# Fitting a helical minibinder to PilT

The target was the twitching motility protein PilT from Cytophagales, possibly a single domain of it: MTSMKGKVFIDTNVLIYLFSTDEPEKRIHCNKLLSSLEKDHVMVWSTQVVQEFYNTLTRKLGVSPLKLKSYFSYFGSFELVVNNMTTINTAIDIQINNQLTFWDSLIVSAAHQANCSTLLSEDLTHSQKIDTLTIQNPFELGY

The starting minibinder was: MMTESERKELLKASKEDVAIKKEMLAIYEKKNAENGSEEIRKTVRALQWKIMVLQALIEVLEN

Predicted structure:
Amino acid sequence: MTSMKGKVFIDTNVLIYLFSTDEPEKRIHCNKLLSSLEKDHVMVWSTQVVQEFYNTLTRKLGVSPLKLKSYFSYFGSFELVVNNMTTINTAIDIQINNQLTFWDSLIVSAAHQANCSTLLSEDLTHSQKIDTLTIQNPFELGY
Amino acid sequence: MMTESERKELLKASKEDVAIKKEMLAIYEKKNAENGSEEIRKTVRALQWKIMVLQALIEVLEN
Repeated sequence: MTSMKGKVFIDTNVLIYLFSTDEPEKRIHCNKLLSSLEKDHVMVWSTQVVQEFYNTLTRKLGVSPLKLKSYFSYFGSFELVVNNMTTINTAIDIQINNQLTFWDSLIVSAAHQANCSTLLSEDLTHSQKIDTLTIQNPFELGY
Repeated sequence: MMTESERKELLKASKEDVAIKKEMLAIYEKKNAENGSEEIRKTVRALQWKIMVLQALIEVLEN
């Protein structure tokens, strides 16, 4: 227990910035941030994030499905939350109590299930706290 | 929108960086198998992550 790193849940939009040609400043920023976090944190994603990541890279950014599949071997350091009925039921409670969309609530639910302290997302409200989870916009961190 | 010259420069730099990092990864994977430590494991994971990001970026740039 005393050797456990903090856990940071990485929302899909943050991962997608790593490959943006239209926003090079955000690409560079996210690259530096995630590289720094890898040193001291466990990065977490969920089956939903994996599915959204796959869909965006193949359909919008033109990465071939076969090549993208081979890249998943490099996410071995990420902890994966497999969304199940417990994740879904908790997401419904979160949706009701926080007036979020179901899909956003499912992201929050997975982060909570993994005991993350931080959820990195551009699309969710910066500094919002849901129980012990703090949502942070990567472009609002440190100024 | 990135110019063609900027795209070619980034693509070239990314491919060169991938090659270097794959060589480093092979060295550290061997060290990890012989006498792994948490520090070696962290380095392996960091290299794997950087390679993945660069490979995916190369694919985007080539499309």

The site was a largely helical surface rich in aromatic side chains, and the binder's second helix lay across it. Binder W49 rested against target L34, F75 and F78, while binder M52, Q55 and A56 gathered around target Y71. Polar target residues such as N31, S35, E38 and K67 bordered this patch.

All structures and outcomes here came from computation, and none was checked by experiment.

## The aromatic patch

In trial 1, the binder bearing M52F and Q55L was predicted to stick to the target far better than the starting design. Binder M52 had touched target Y71, Y74 and F75. The phenylalanine gave up Y74 but reached target F53, L68 and F72, plausibly because a flat ring suited that aromatic cluster. L55 kept the glutamine's neighbours, target Y71 and Y74, and offered them a greasier surface. Both edits were carried forward in the current lead.

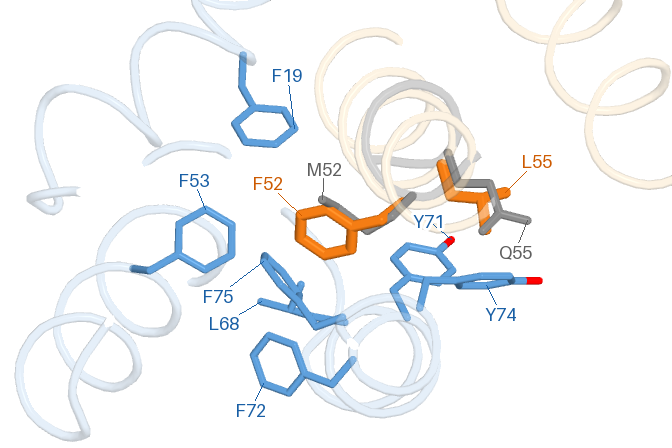
M52F and Q55L near target F53, Y71, Y74 and F75, with old side chains in gray, new ones in orange and target residues in blue. Here and below, any dashes link polar atoms that lie close in one sampled model; the text counts only contacts that most of the models share.

In trial 2, the K42Q and A56L variant's modelled grip was about as tight as before. Binder position 42 only grazed the target either way. A56 had touched target F19 alone, and leucine added target F53, L68 and Y71. The extra packing brought no net benefit, so neither edit was kept.

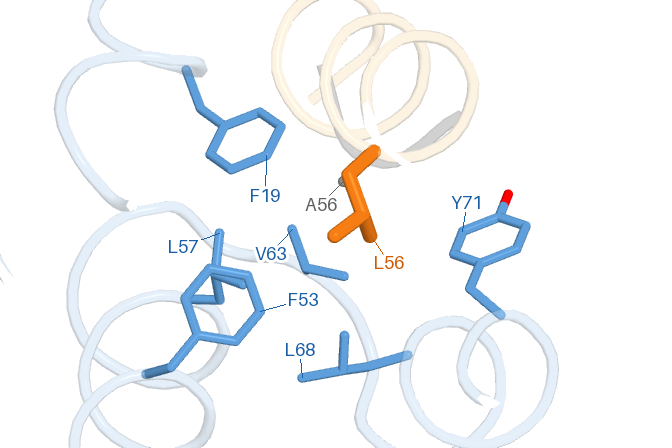
A56L among target F19, F53, L68 and Y71.

Trial 3 paired L10W with A56Y, and the prediction was for much looser binding than the current lead's. The variant could not be placed reliably on the target. Binder L10 had only brushed target R27, whereas A56 sat against target F19. Tyrosine may have been too bulky there, though the new tryptophan could also have been responsible.

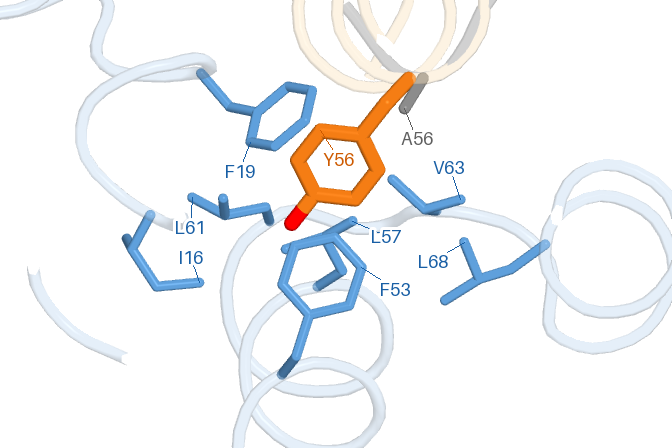
A56Y laid onto the earlier design's pose, near target F19, F53, L57 and L68.

Trial 4 put F52I and V60Y on the binder: computed binding fell sharply. No trustworthy pose emerged. The edits removed the ring from the aromatic cluster and enlarged a valine that had rested on target L61, and their effects could not be separated.

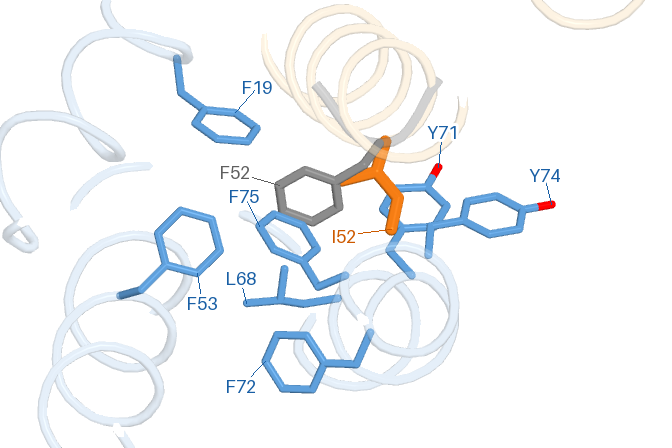
F52I beside target F53, L68, Y71, F72 and F75.

## The N-terminus and the middle of the second helix

In trial 5, predicted binding after M1K and M2S was on par with that of the current lead. Binder M1 had skimmed target T21 and D22, and M2 had leaned on T21, but neither replacement held a steady contact. Binder W49 traded target L18 for packing and a hydrogen bond with target E38. The tail seemed to matter little, and the edits were dropped.

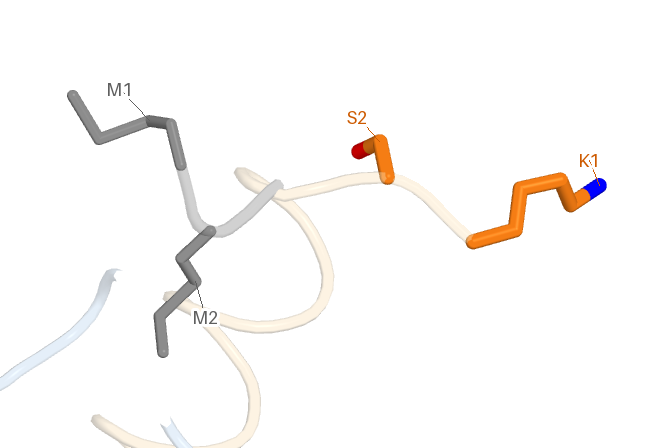
M1K and M2S, with the old binder laid onto the new pose.

In trial 6, the binder carrying M2K and F52M was expected to stick less well than the current lead. Binder position 2 again let go of target T21. Methionine at 52 kept target Y71 and F75 but lost F53, L68 and F72. Since losing T21 had just been tolerated, the missing ring was the likelier cause.

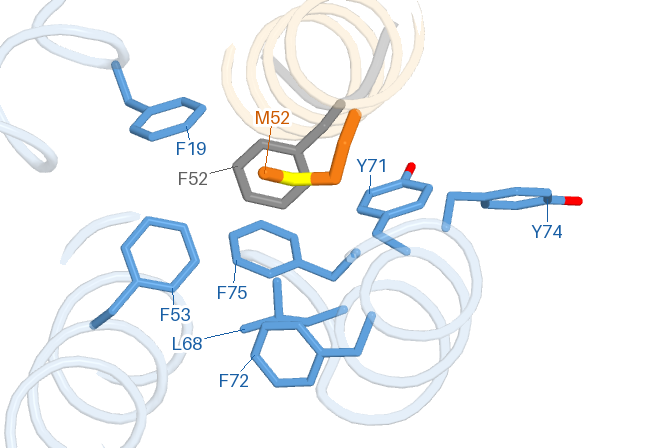
F52M facing target F53, L68, Y71, F72 and F75.

In trial 7, the L10E and F52H variant's computed grip was far looser than before. There was no dependable pose to inspect. Histidine is flat like phenylalanine, but its nitrogens want hydrogen-bond partners, which target F53, L68 and F72 would hardly supply. The new charge at binder position 10 may also have contributed.

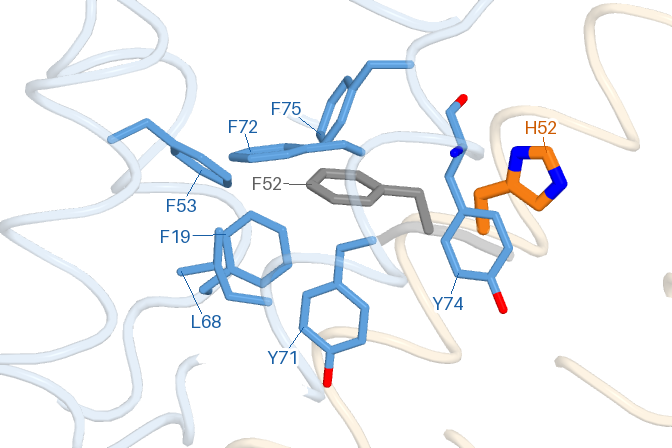
F52H amid target F53, L68, F72 and F75.

Trial 8 combined I51F with F52I, which the prediction rated looser than the current lead. Binder position 51 lost its hold on target Y74, and I52 reached only target Y71 and Y74. The salt bridge from binder E59 to target K67 also disappeared. New contacts, including binder K50 against target S35, apparently did not compensate.

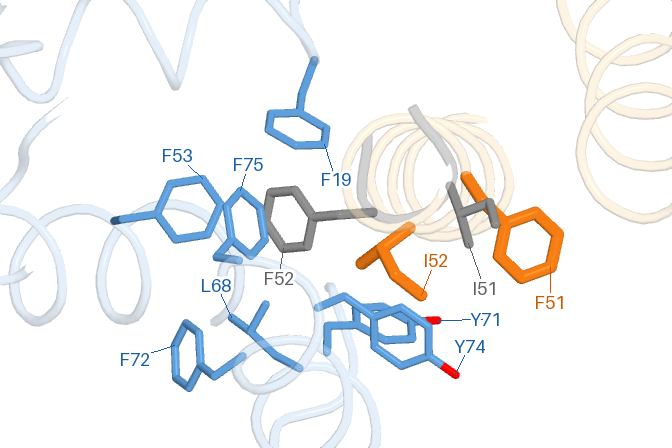
I51F and F52I near target Y71, Y74 and F75.

Trial 9 placed M1K and M2R on the binder: modelled binding stayed roughly flat. As in trial 5, the tail released target T21, and binder W49 exchanged target L18 for E38. Neither positive side chain found a lasting partner, even with target D22 in the area. The current lead was unchanged.

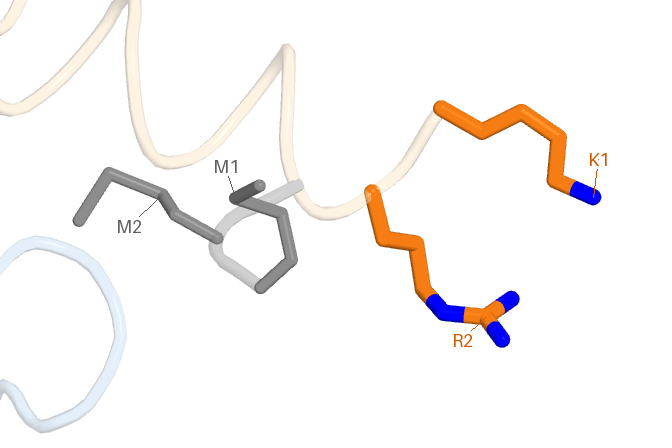
M1K and M2R, with the old binder superimposed on the new pose.

In trial 10, binding after M1S and F52I was predicted to be better than that of the current lead. S1 made no steady contact, and I52 touched only target Y74 and F75, but the binder shifted. Its K22 met target Y74, its Q48 hydrogen-bonded to the backbone of target S77, and its W49 hydrogen-bonded to target S35. The new seating may have outweighed the lost ring, although the contacts did not explain why it arose with this pairing. Both edits joined the current lead.

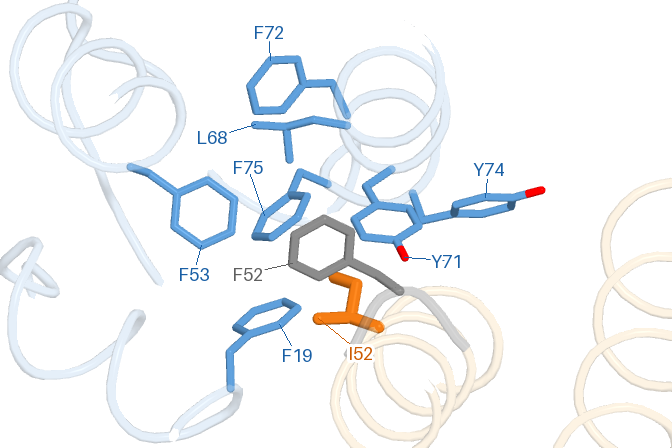
F52I alongside target F53, Y71, Y74 and F75.

## The flanks at target N31 and Y74

In trial 11, the binder with E38V and V53M was predicted to stick far worse than the current lead. Binder E38 had scarcely reached target M1, and valine found no steady partner. V53 had sat just within reach of target N31 and S35, whereas methionine packed against target L18. A greasy side chain may have served that polar spot poorly, or valine may have weakened the helix, but the contacts did not explain so large a drop.

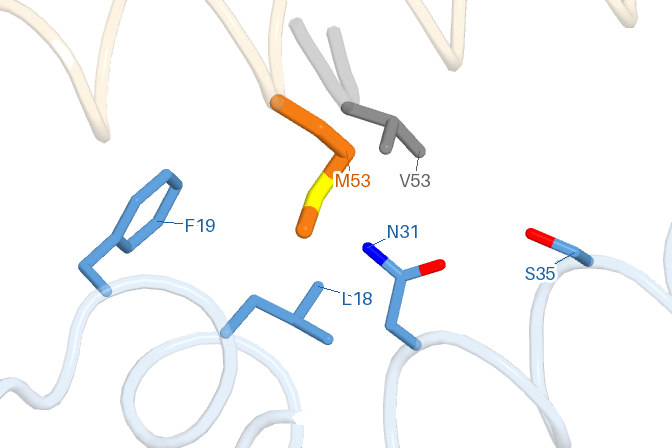
V53M near target L18, F19, N31 and S35.

In trial 12, the L25T and I51L variant's expected grip was much looser than before. Both original residues had touched target Y74, one from each binder helix. L51 still did, but the smaller, more polar T25 did not. Reduced cover for the tyrosine, or poorer packing between the helices, might have accounted for the loss.

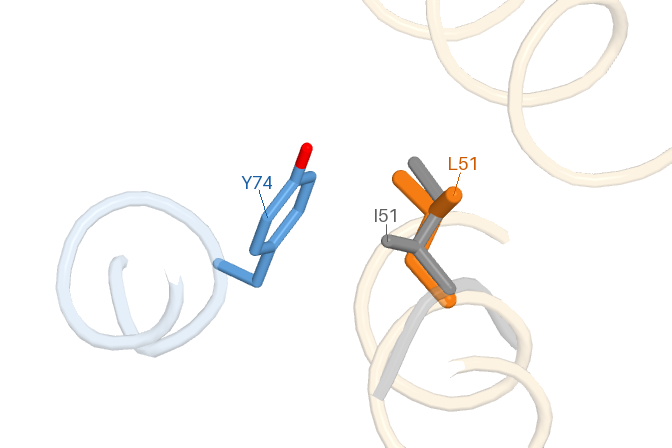
I51L next to target Y74.

Trial 13 brought K22T and L55D, with far looser binding predicted than for the current lead. No reliable pose was found. Binder K22 had lain against target Y74, and L55 against target Y71 and Y74. Both edits shortened side chains covering these rings, and aspartate added a charge that was probably costly to bury.

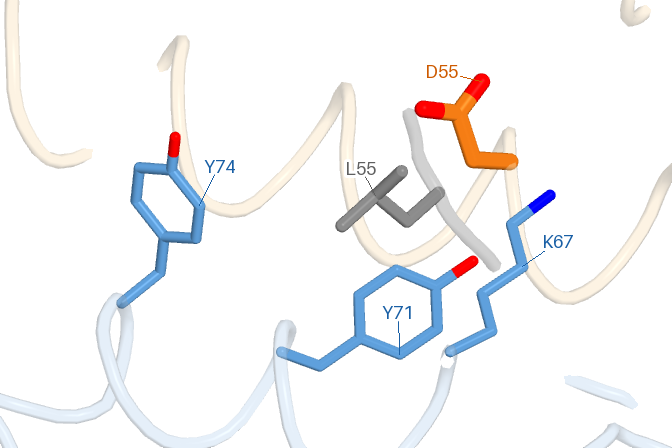
L55D near target K67, Y71 and Y74.

Trial 14 made I52F and V53Q on the binder: computed binding rose above the current lead's. The restored ring kept target Y74 and F75 and added F19, F53 and Y71. Where valine had hardly made contact, Q53 hydrogen-bonded to target N31 and S35 and to the backbone of N31. An amide can both donate and accept hydrogen bonds, which probably suited this polar flank. Neither edit was tested alone, and both were carried forward.

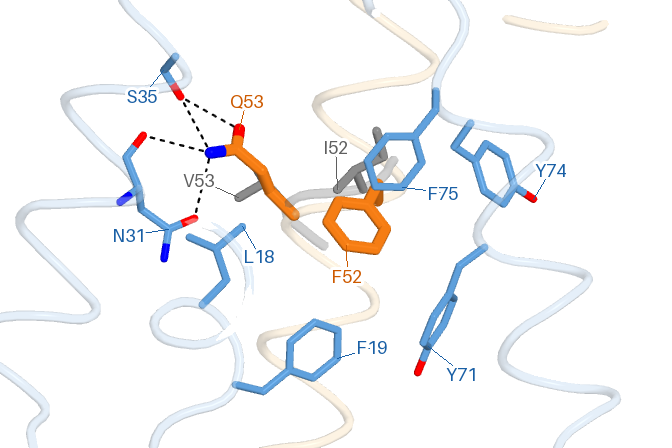
I52F and V53Q with target F19, N31, S35, Y71, Y74 and F75.

## The loop at target G76 and the neighbouring rings

In trial 15, modelled binding after Q48L and I51F was far worse than that of the current lead. Binder Q48 had touched target Y74 and hydrogen-bonded to the backbone of target G76. Leucine packed against target Y74, G76 and S77 but could not make that bond, while F51 simply retained Y74. Binder R45 also left the loop, and binder W49 lost target F75, suggesting a disturbance beyond the edited residues.

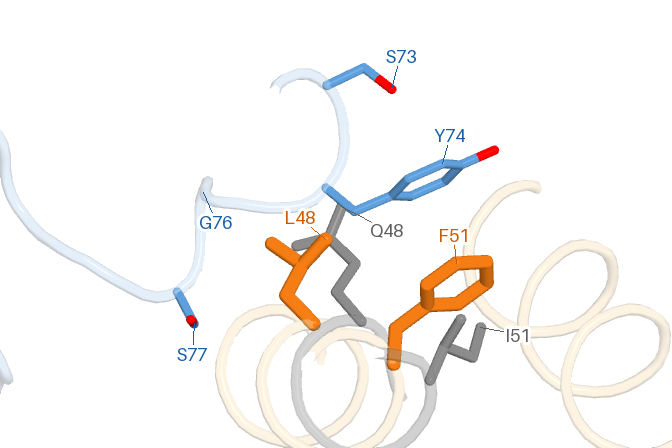
Q48L and I51F beside target S73, Y74, G76 and S77.

In trial 16, the binder bearing Q48M and A56I was computed to hold the target less well than the current lead. M48 kept target Y74 but lost the bond to G76. A56 had rested on target L18 and F19, whereas isoleucine met target F19, F53, L57, L68 and Y71. The pose shifted, and binder W49 lost target L34 and E38. The added bulk may have gained local packing at the expense of contacts farther along the helix.

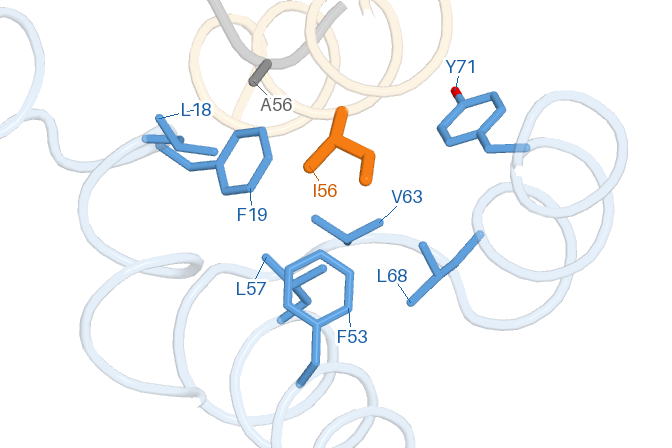
A56I among target L18, F19, F53, L57, L68 and Y71.

In trial 17, the R45E and F52V variant's predicted grip was far looser than before. It had no credible placement on the target. Binder R45 had lain along target G76 and S77, and F52 had sat among the aromatic rings. Valine was plausibly too small to replace the ring, though the charge reversal may have shared the blame.

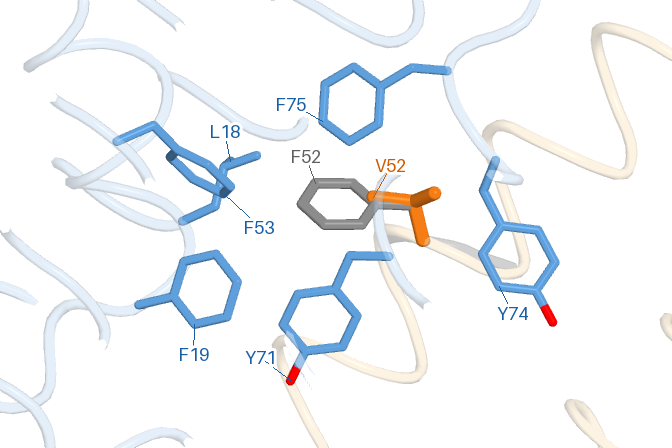
F52V laid onto the earlier design's pose, near target F19, F53, Y71, Y74 and F75.

## The whole interface

The best design came from trial 14. It differed from the start by M1S, M52F, V53Q and Q55L, and it was predicted to bind far better, with a confidently modelled interface.

Its sequence was: SMTESERKELLKASKEDVAIKKEMLAIYEKKNAENGSEEIRKTVRALQWKIFQLLALIEVLEN

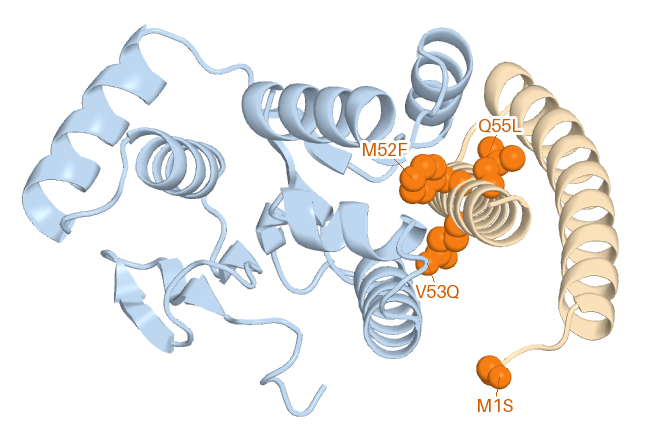
The final complex, with the target in pale blue, the binder in pale orange and side chains that differ from the start as orange spheres.

The predictions favored a hydrophobic face on the binder's second helix. W49 spread across target L18, L34, M43, F75 and F78, while I51 and L55 covered target Y74. Position 52 took a sizeable nonpolar side chain: phenylalanine in the best design, although isoleucine did well in one shifted pose. Alanine sufficed at 56, and leucine was tolerated there.

Around that face, the predictions favored polar side chains with partners: binder Q53 with target N31 and S35, binder Q48 with the backbone of the G76 loop, and binder E59 with target K67 and Y71. The binder's N-terminal contacts appeared dispensable.

The warnings were less certain, because every edit came paired with another. The predictions went against variants with histidine, valine or methionine at binder position 52, tyrosine or isoleucine at 56, phenylalanine at 51, aspartate at 55, threonine at 25, or a nonpolar replacement for Q48. Overall, they favored covering the target's rings while keeping the hydrogen bonds on either side.